User: I have two sequences to work from.
Target, a phosphotyrosine protein phosphatase I domain-containing protein from Leuconostoc fallax: MQIYFISTNDSSRSKMAEGFAKVILPTSWIIKSAGVSADKISPYAIQVMSEVGIDIAEEPSQSIDDTILTNSDVVVSLSRDAKSKTLALPTSVQAVHWPLNDPAMATGSEKQKVAAFREIRDEIKQYVTNIRDEYRQ
Starting binder, a 75-residue minibinder: SLLRRLSKKQFRRLKRRLFNLMVAQKDGDEDANAGMSAEEAAEADAILAGAGINVGQPEEALYYLVYTYRDNFSQ

Predicted complex (target, then binder):
Amino acid sequence: MQIYFISTNDSSRSKMAEGFAKVILPTSWIIKSAGVSADKISPYAIQVMSEVGIDIAEEPSQSIDDTILTNSDVVVSLSRDAKSKTLALPTSVQAVHWPLNDPAMATGSEKQKVAAFREIRDEIKQYVTNIRDEYRQ
Amino acid sequence: SLLRRLSKKQFRRLKRRLFNLMVAQKDGDEDANAGMSAEEAAEADAILAGAGINVGQPEEALYYLVYTYRDNFSQ
Repeated sequence: MQIYFISTNDSSRSKMAEGFAKVILPTSWIIKSAGVSADKISPYAIQVMSEVGIDIAEEPSQSIDDTILTNSDVVVSLSRDAKSKTLALPTSVQAVHWPLNDPAMATGSEKQKVAAFREIRDEIKQYVTNIRDEYRQ
Repeated sequence: SLLRRLSKKQFRRLKRRLFNLMVAQKDGDEDANAGMSAEEAAEADAILAGAGINVGQPEEALYYLVYTYRDNFSQ
């Protein structure tokens, strides 16, 4: 099974999804992440994932690879612009969309920003856990 | 370098230390030792200094740490 998590920048949402998927899903599964326009991994994403014992900086942020898109079993979009990249995929690819707020848009104190990343982290964990549970049946 | 001999736990402590320093510079009232004992923070600082990592620029130092030493976790 190969799953491709895609978002806007591969800096937070798709990286957190990749991090949880590598821990929660079978080790034989190939897990990759990308962004429409790659950017540095968010320090807030690194921090909130470290809080749960997951190191997401093992793979650098990358732009979407069309070969990986078409060769994946499942493509999961975590942003609207990433969803647009899934509209013309072959019927062999299952396209899934997770409607997630961009935690980088959070305003206020540093504590409020970190809290926004924790909230999105926990939502993504639940989505990945649901994948595991669907394939265990 | 010294960083390629770190345990996963030590590496996470370095990341937490640099994140805390970054937040303290941005907010000015955040606890730079949050989630760490004073001894753990001092140990992290000593390791970072021994590796030549500039804790005066903690965001840049964090990126350097995670992108340069990611191979420590693939083993």
Where does the binder sit, and how firm is the evidence?

Expert: The structures and binding effects discussed here are all computed, not measured. The binder uses its first and third helices. On the target they meet a helix from Pro43 to Ser50, the loop from Asp55 to Ser61, and a patch around Ser109, Glu110, Lys111 and Val114. The site mixes greasy spots, such as Pro43 and Ile46, with acidic ones: Asp55, Glu58, Glu59 and Glu110. In the starting model, binder Phe19 lies against Pro43, Tyr44, Gln47 and Val114, while binder Arg12 pairs with Asp55.

User: Take helix 1 first. What does the mutant with lysine 15 to histidine do?

Expert: Lys15 makes a salt bridge with target Asp55. With the substitution, predicted binding is far stronger, so His15 enters the current lead. His15 now rests on Pro43, Ile46 and Gln47, and the whole pose shifts. Binder Phe11 reaches Ala57 and Lys8 pairs with Glu58, though Arg12 loses its hydrogen bond to the backbone of Gly53. A likely reason is that an aromatic, partly polar ring suits this mixed surface better than a long charged chain.

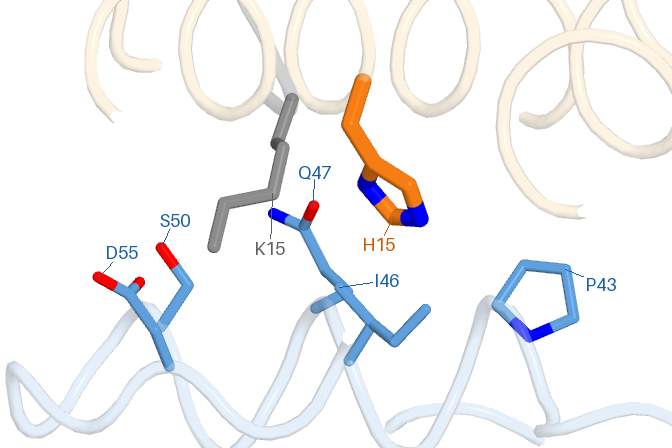
Lysine 15 to histidine beside target Pro43, Ile46, Gln47, Ser50 and Asp55, with the old side chain in gray, the new one in orange and target residues in blue. Throughout, dashed lines are the polar contacts of just the one model drawn; the discussion ignores those that don't recur across predictions.

User: On helix 3, what about tyrosine 63 to tryptophan?

Expert: Tyr63 lies against target Pro43. The substitution is predicted to be harmless, with no real change, so the current lead keeps Tyr63. Trp63 still covers Pro43. Some polar contacts appear elsewhere, including one between binder Lys26 and Glu110, but they bring no computed gain. Probably either large aromatic ring can cover the proline.

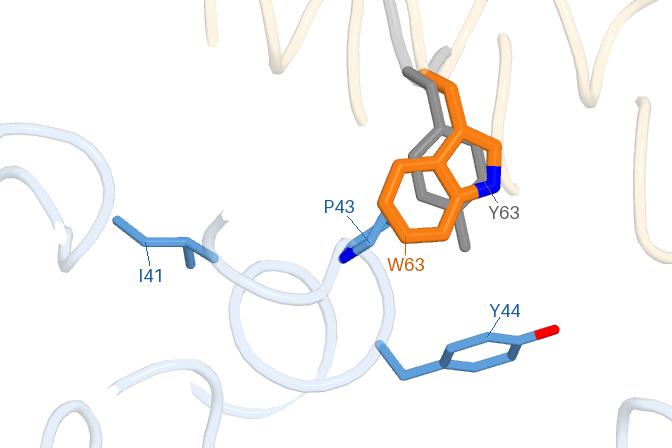
Tyrosine 63 to tryptophan, with target Ile41, Pro43 and Tyr44.

User: Back to position 15. Suppose histidine 15 becomes serine?

Expert: His15 covers Pro43, Ile46 and Gln47 in the current lead. Computed binding goes down sharply, and the histidine stays. Ser15 has no steady contact with the target. Serine is probably too small to fill the space the ring occupied.

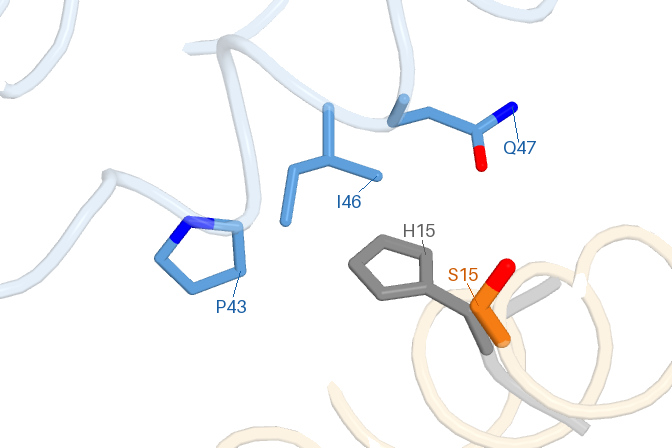
Histidine 15 to serine, with target Pro43, Ile46 and Gln47.

User: The next mutant carries two substitutions, aspartate 29 to glutamate and proline 58 to alanine. What do those residues do beforehand?

Expert: Asp29, in the loop after helix 1, makes a salt bridge with target Lys111. Pro58, on helix 3, has no steady target contact. Together the changes are computed to be favorable, and both join the current lead. Glu29 keeps the salt bridge and also lies against Lys111; Ala58 still touches nothing. Glutamate's longer acidic chain may cover the lysine better, but the two changes are never separated, so neither can claim the gain.

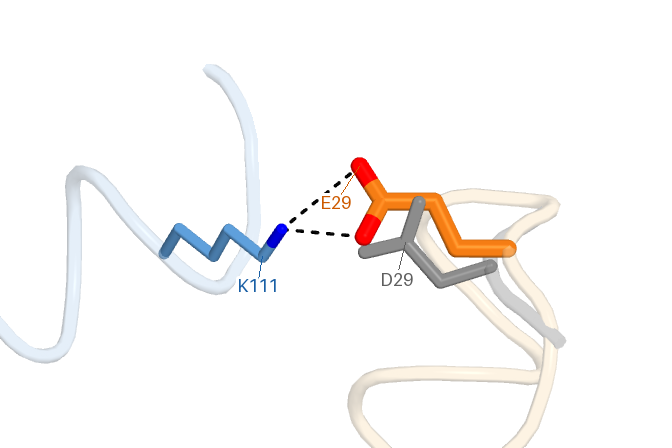
Aspartate 29 to glutamate, with target Lys111.

User: Now try a greasy side chain at 15: histidine 15 to leucine.

Expert: In the current lead, His15 touches Pro43, Ile46 and Gln47, and also hydrogen-bonds to Gln47. Predicted affinity falls a long way, so leucine is not adopted. Leu15 makes only slight contact with Ile46 and Ala57. Binder Phe11 also leaves Ala57, and the salt bridge from Lys26 to Glu110 disappears. Leucine cannot hydrogen-bond through its side chain, which may be part of the cost.

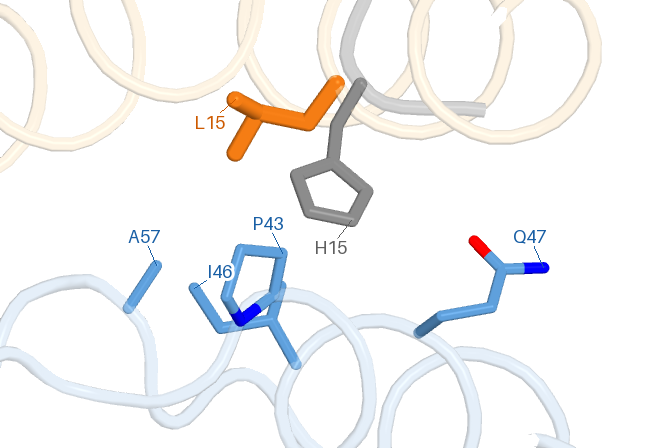
Histidine 15 to leucine, with target Pro43, Ile46, Gln47 and Ala57.

User: What about a residue on helix 2, glycine 50 to alanine?

Expert: Gly50 has no steady contact with the target. The substitution leaves predicted binding essentially unchanged, and the current lead keeps glycine. Ala50 doesn't touch the target either, which fits the flat result.

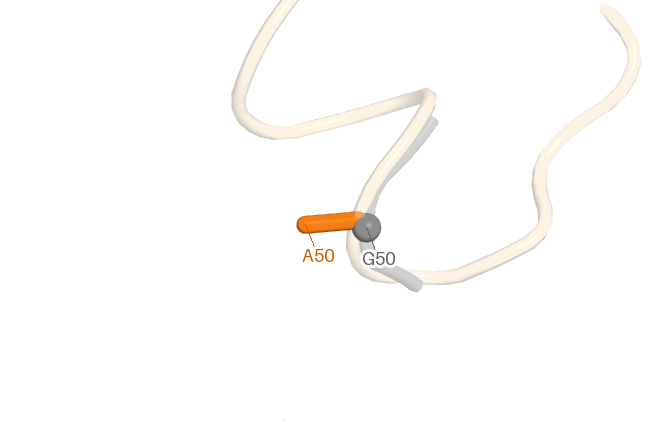
Glycine 50 to alanine, with no target residue close enough to draw.

User: Here is a triple mutant: arginine 16 to threonine, phenylalanine 19 to histidine and arginine 70 to methionine.

Expert: Arg16 only grazes target Gln47 and Ser50. Phe19 covers Pro43, Tyr44, Gln47 and Val114, and Arg70, on helix 3, lies against Pro60. The combination is computed to be strongly unfavorable, and all three original residues stay. The model cannot place this mutant reliably, so there are no new contacts to interpret. Swapping a large greasy ring for a more polar one at 19 is a plausible contributor, but the blame can't be divided among the three.

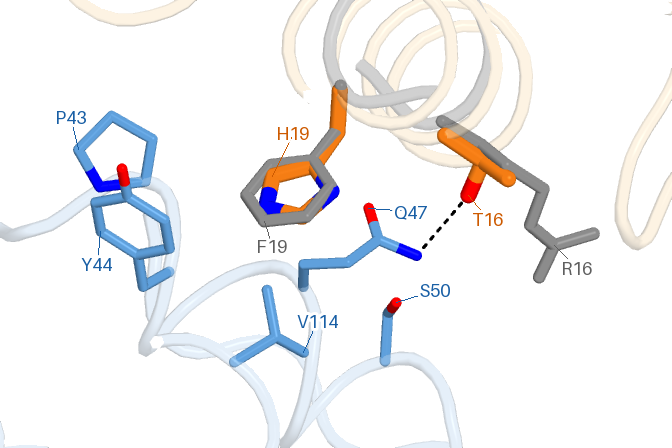
Phenylalanine 19 to histidine and arginine 16 to threonine, with target Pro43, Tyr44, Gln47, Ser50 and Val114.

User: Position 15 again. Does a larger aromatic with a hydroxyl, histidine 15 to tyrosine, change the picture?

Expert: His15 still has its three neighbors, Pro43, Ile46 and Gln47, plus the hydrogen bond to Gln47. Predicted binding is weaker with tyrosine, though the drop is smaller than with serine or leucine. The current lead keeps histidine. Tyr15 touches the same three residues and hydrogen-bonds to the backbone of Pro43, but the bond to Gln47 is gone. So is the salt bridge between binder Arg12 and Asp55. Losing those polar contacts may outweigh the new one.

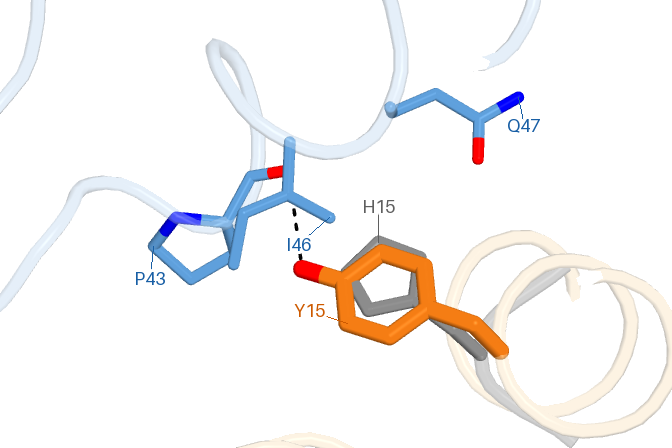
Histidine 15 to tyrosine, with target Pro43, Ile46 and Gln47.

User: And an acid there, histidine 15 to aspartate?

Expert: The same histidine contacts are at stake. The substitution is predicted to be very harmful, and it is dropped. Asp15 only brushes Ile46 and Gln47, while Arg12 again loses its salt bridge with Asp55. A short, negatively charged side chain is probably a poor cover for Pro43 and Ile46.

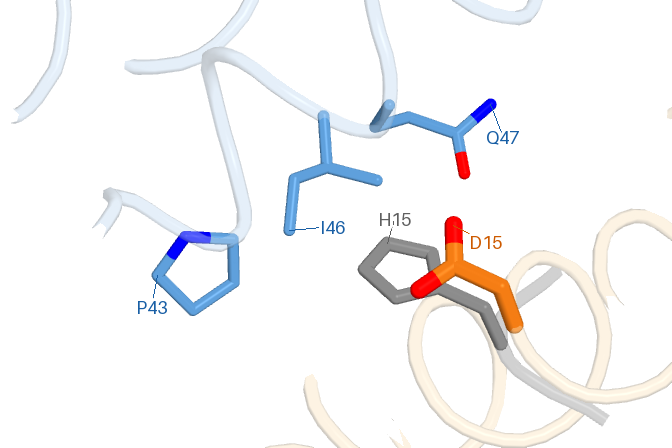
Histidine 15 to aspartate, with target Pro43, Ile46 and Gln47.

User: Next, a double mutant on helix 1: phenylalanine 11 to glutamine with phenylalanine 19 to methionine.

Expert: Phe11 rests on target Ala57, and Phe19 on Pro43, Tyr44, Gln47 and Val114. Computed binding goes down by a large margin, so both phenylalanines remain. Gln11 has no steady target contact. Met19 still reaches Pro43, Tyr44 and Gln47 but not Val114, and the hydrogen bond from His15 to Gln47 is lost. The loss of aromatic surface probably hurts, though this pair can't show which position matters more.

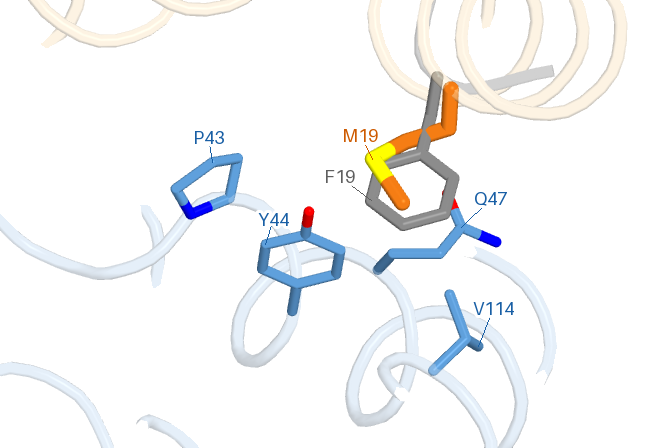
Phenylalanine 19 to methionine, with target Pro43, Tyr44, Gln47 and Val114.

User: What if the replacements are milder: phenylalanine 11 to leucine, phenylalanine 19 to tyrosine and lysine 26 to arginine?

Expert: The two phenylalanines have the contacts just described. Lys26 forms a salt bridge with target Glu110, with the like-charged Lys113 nearby. Predicted affinity falls steeply, and none of the three changes is kept. This mutant has no dependable modelled pose, so the contacts don't explain the result. Each swap looks conservative on paper, yet the set is not tolerated, and no single change can be singled out.

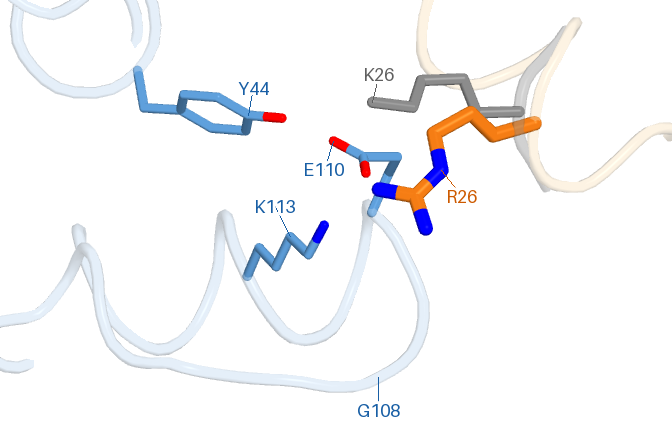
Lysine 26 to arginine, laid onto the earlier design's pose, with target Tyr44, Gly108, Glu110 and Lys113.

User: Over to helix 3, with valine 66 to isoleucine, threonine 68 to glutamate and aspartate 71 to tyrosine.

Expert: Val66 lies against target Pro43 and Ile46, while Thr68 and Asp71 have no steady target contact. Predicted binding is stronger, and all three substitutions enter the current lead. Ile66 touches the same two residues, and positions 68 and 71 still touch nothing. Nearby, Arg70 moves off Pro60 onto Ile41 and hydrogen-bonds to the backbone of Ala57 and Glu59. Isoleucine's extra greasy bulk may help at 66, but the trio is only tested together.

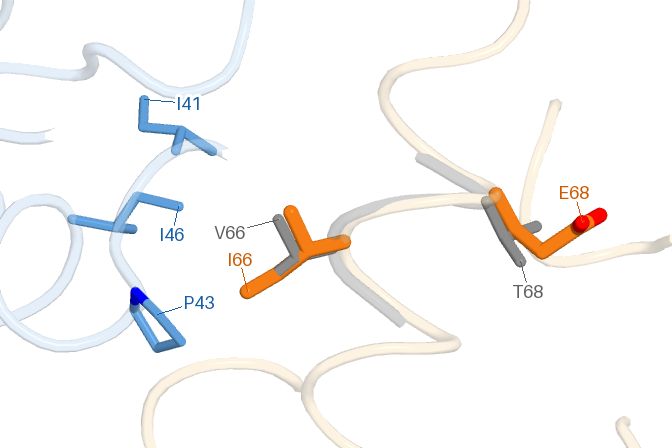
Valine 66 to isoleucine and threonine 68 to glutamate, with target Ile41, Pro43 and Ile46.

User: Now valine 23 to aspartate together with arginine 70 to glutamine.

Expert: Val23 lies against target Glu110. Arg70 touches Ile41 and hydrogen-bonds to Ser61 and to the backbone of Ala57 and Glu59. The pair is computed to be unfavorable, so valine and arginine stay. Asp23 puts a negative charge beside the negative Glu110. Gln70 keeps the hydrogen bond to the backbone of Ala57 but loses those to Glu59 and Ser61. Charge repulsion at 23 is a reasonable suspect, but the weaker bonding at 70 could matter as much.

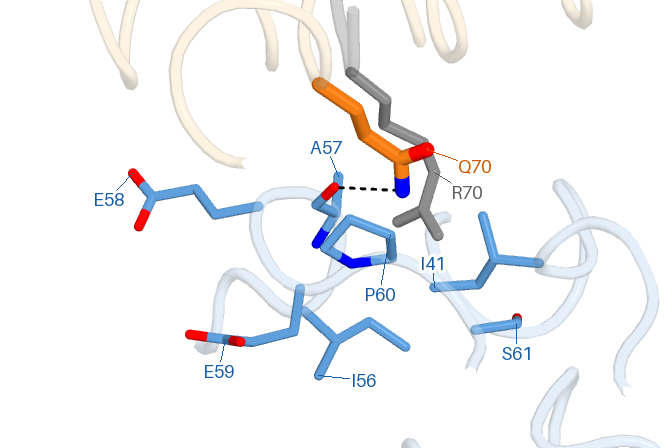
Arginine 70 to glutamine, with target Ile41, Ile56, Ala57, Glu58, Glu59, Pro60 and Ser61.

User: One change by itself: tyrosine 69 to methionine.

Expert: Tyr69 rests on target Ala57 and Glu58 and hydrogen-bonds to Glu58. The substitution is predicted to be very harmful, and the current lead keeps tyrosine. Met69 still touches Glu58, but the hydrogen bond and the contact with Ala57 are gone. Methionine has no hydroxyl to replace that bond, which is the likeliest cost.

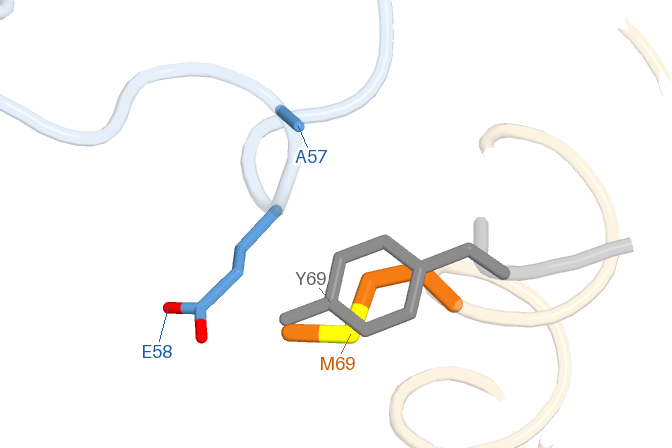
Tyrosine 69 to methionine, with target Ala57 and Glu58.

User: Then phenylalanine 11 to tryptophan with aspartate 27 to lysine?

Expert: Phe11 sits on target Ala57. Asp27, near the end of helix 1, touches Ser109 and Glu110 and hydrogen-bonds to the backbone of Glu110 and Lys111. Predicted binding is far weaker, and neither change is carried forward. Trp11 and Lys27 both end up without steady target contact, and Arg12 loses its salt bridge with Asp55. Tryptophan may be too bulky for the space at 11, but the loss of Asp27's bonds comes at the same time, so the two effects stay tangled.

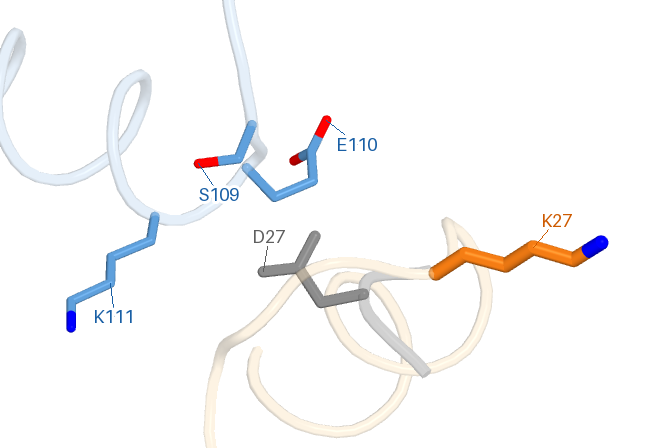
Aspartate 27 to lysine, with target Ser109, Glu110 and Lys111.

User: And histidine 15 to phenylalanine, a plain aromatic ring?

Expert: His15 still covers Pro43, Ile46 and Gln47 and hydrogen-bonds to Gln47. Predicted affinity falls, less severely than with serine, leucine or aspartate, and histidine remains. Phe15 covers the same three residues but cannot form the hydrogen bond, and Arg12 loses its salt bridge with Asp55. Aromatic contact alone seems not to be enough here.

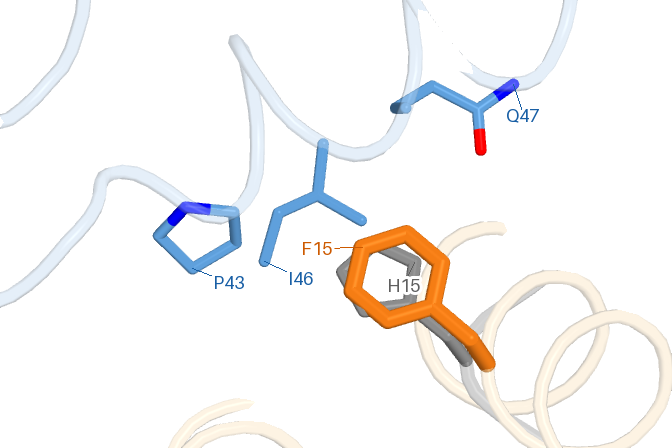
Histidine 15 to phenylalanine, with target Pro43, Ile46 and Gln47.

User: So which design comes out best overall?

Expert: It is the lead carrying histidine 15, glutamate 29, alanine 58, isoleucine 66, glutamate 68 and tyrosine 71. Its predicted binding is far stronger than the starting design's.
Best design: SLLRRLSKKQFRRLHRRLFNLMVAQKDGEEDANAGMSAEEAAEADAILAGAGINVGQAEEALYYLIYEYRYNFSQ

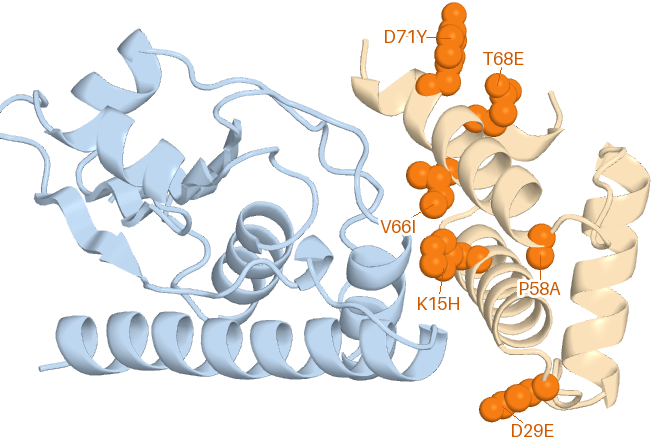
The whole final complex, with the target in pale blue, the binder in pale orange and the side chains that differ from the start as orange spheres.

User: What does this target want from a binder, then?

Expert: The predictions favor histidine at 15, facing Pro43, Ile46 and Gln47. Lysine, serine, leucine, aspartate, tyrosine and phenylalanine all score worse there. The two aromatic replacements lose least, which suggests that ring contact and polar bonding both count.

Tyrosine at 69, against Ala57 and Glu58, is the other well-isolated preference, though only methionine is tried in its place. At 63, over Pro43, tyrosine and tryptophan serve equally well.

Other lessons are less certain because the changes came in groups. Phenylalanine looks best kept at 11, near Ala57, and at 19, over Pro43, Tyr44, Gln47 and Val114, since every combination that replaces either one fares far worse. Isoleucine at 66 and glutamate at 29, facing Lys111, belong to favorable sets without proven credit of their own.

Charge should complement the target. Arg12 opposite Asp55 and Lys26 opposite Glu110 fit that pattern, while an acid at 23 beside Glu110 is best avoided. Asp27, bonded to the backbone near Glu110, and Arg70, bonded around Ala57 to Ser61, also look worth keeping, though neither is tested alone. Helix 2's position 50 faces away from the target, and alanine there changes nothing.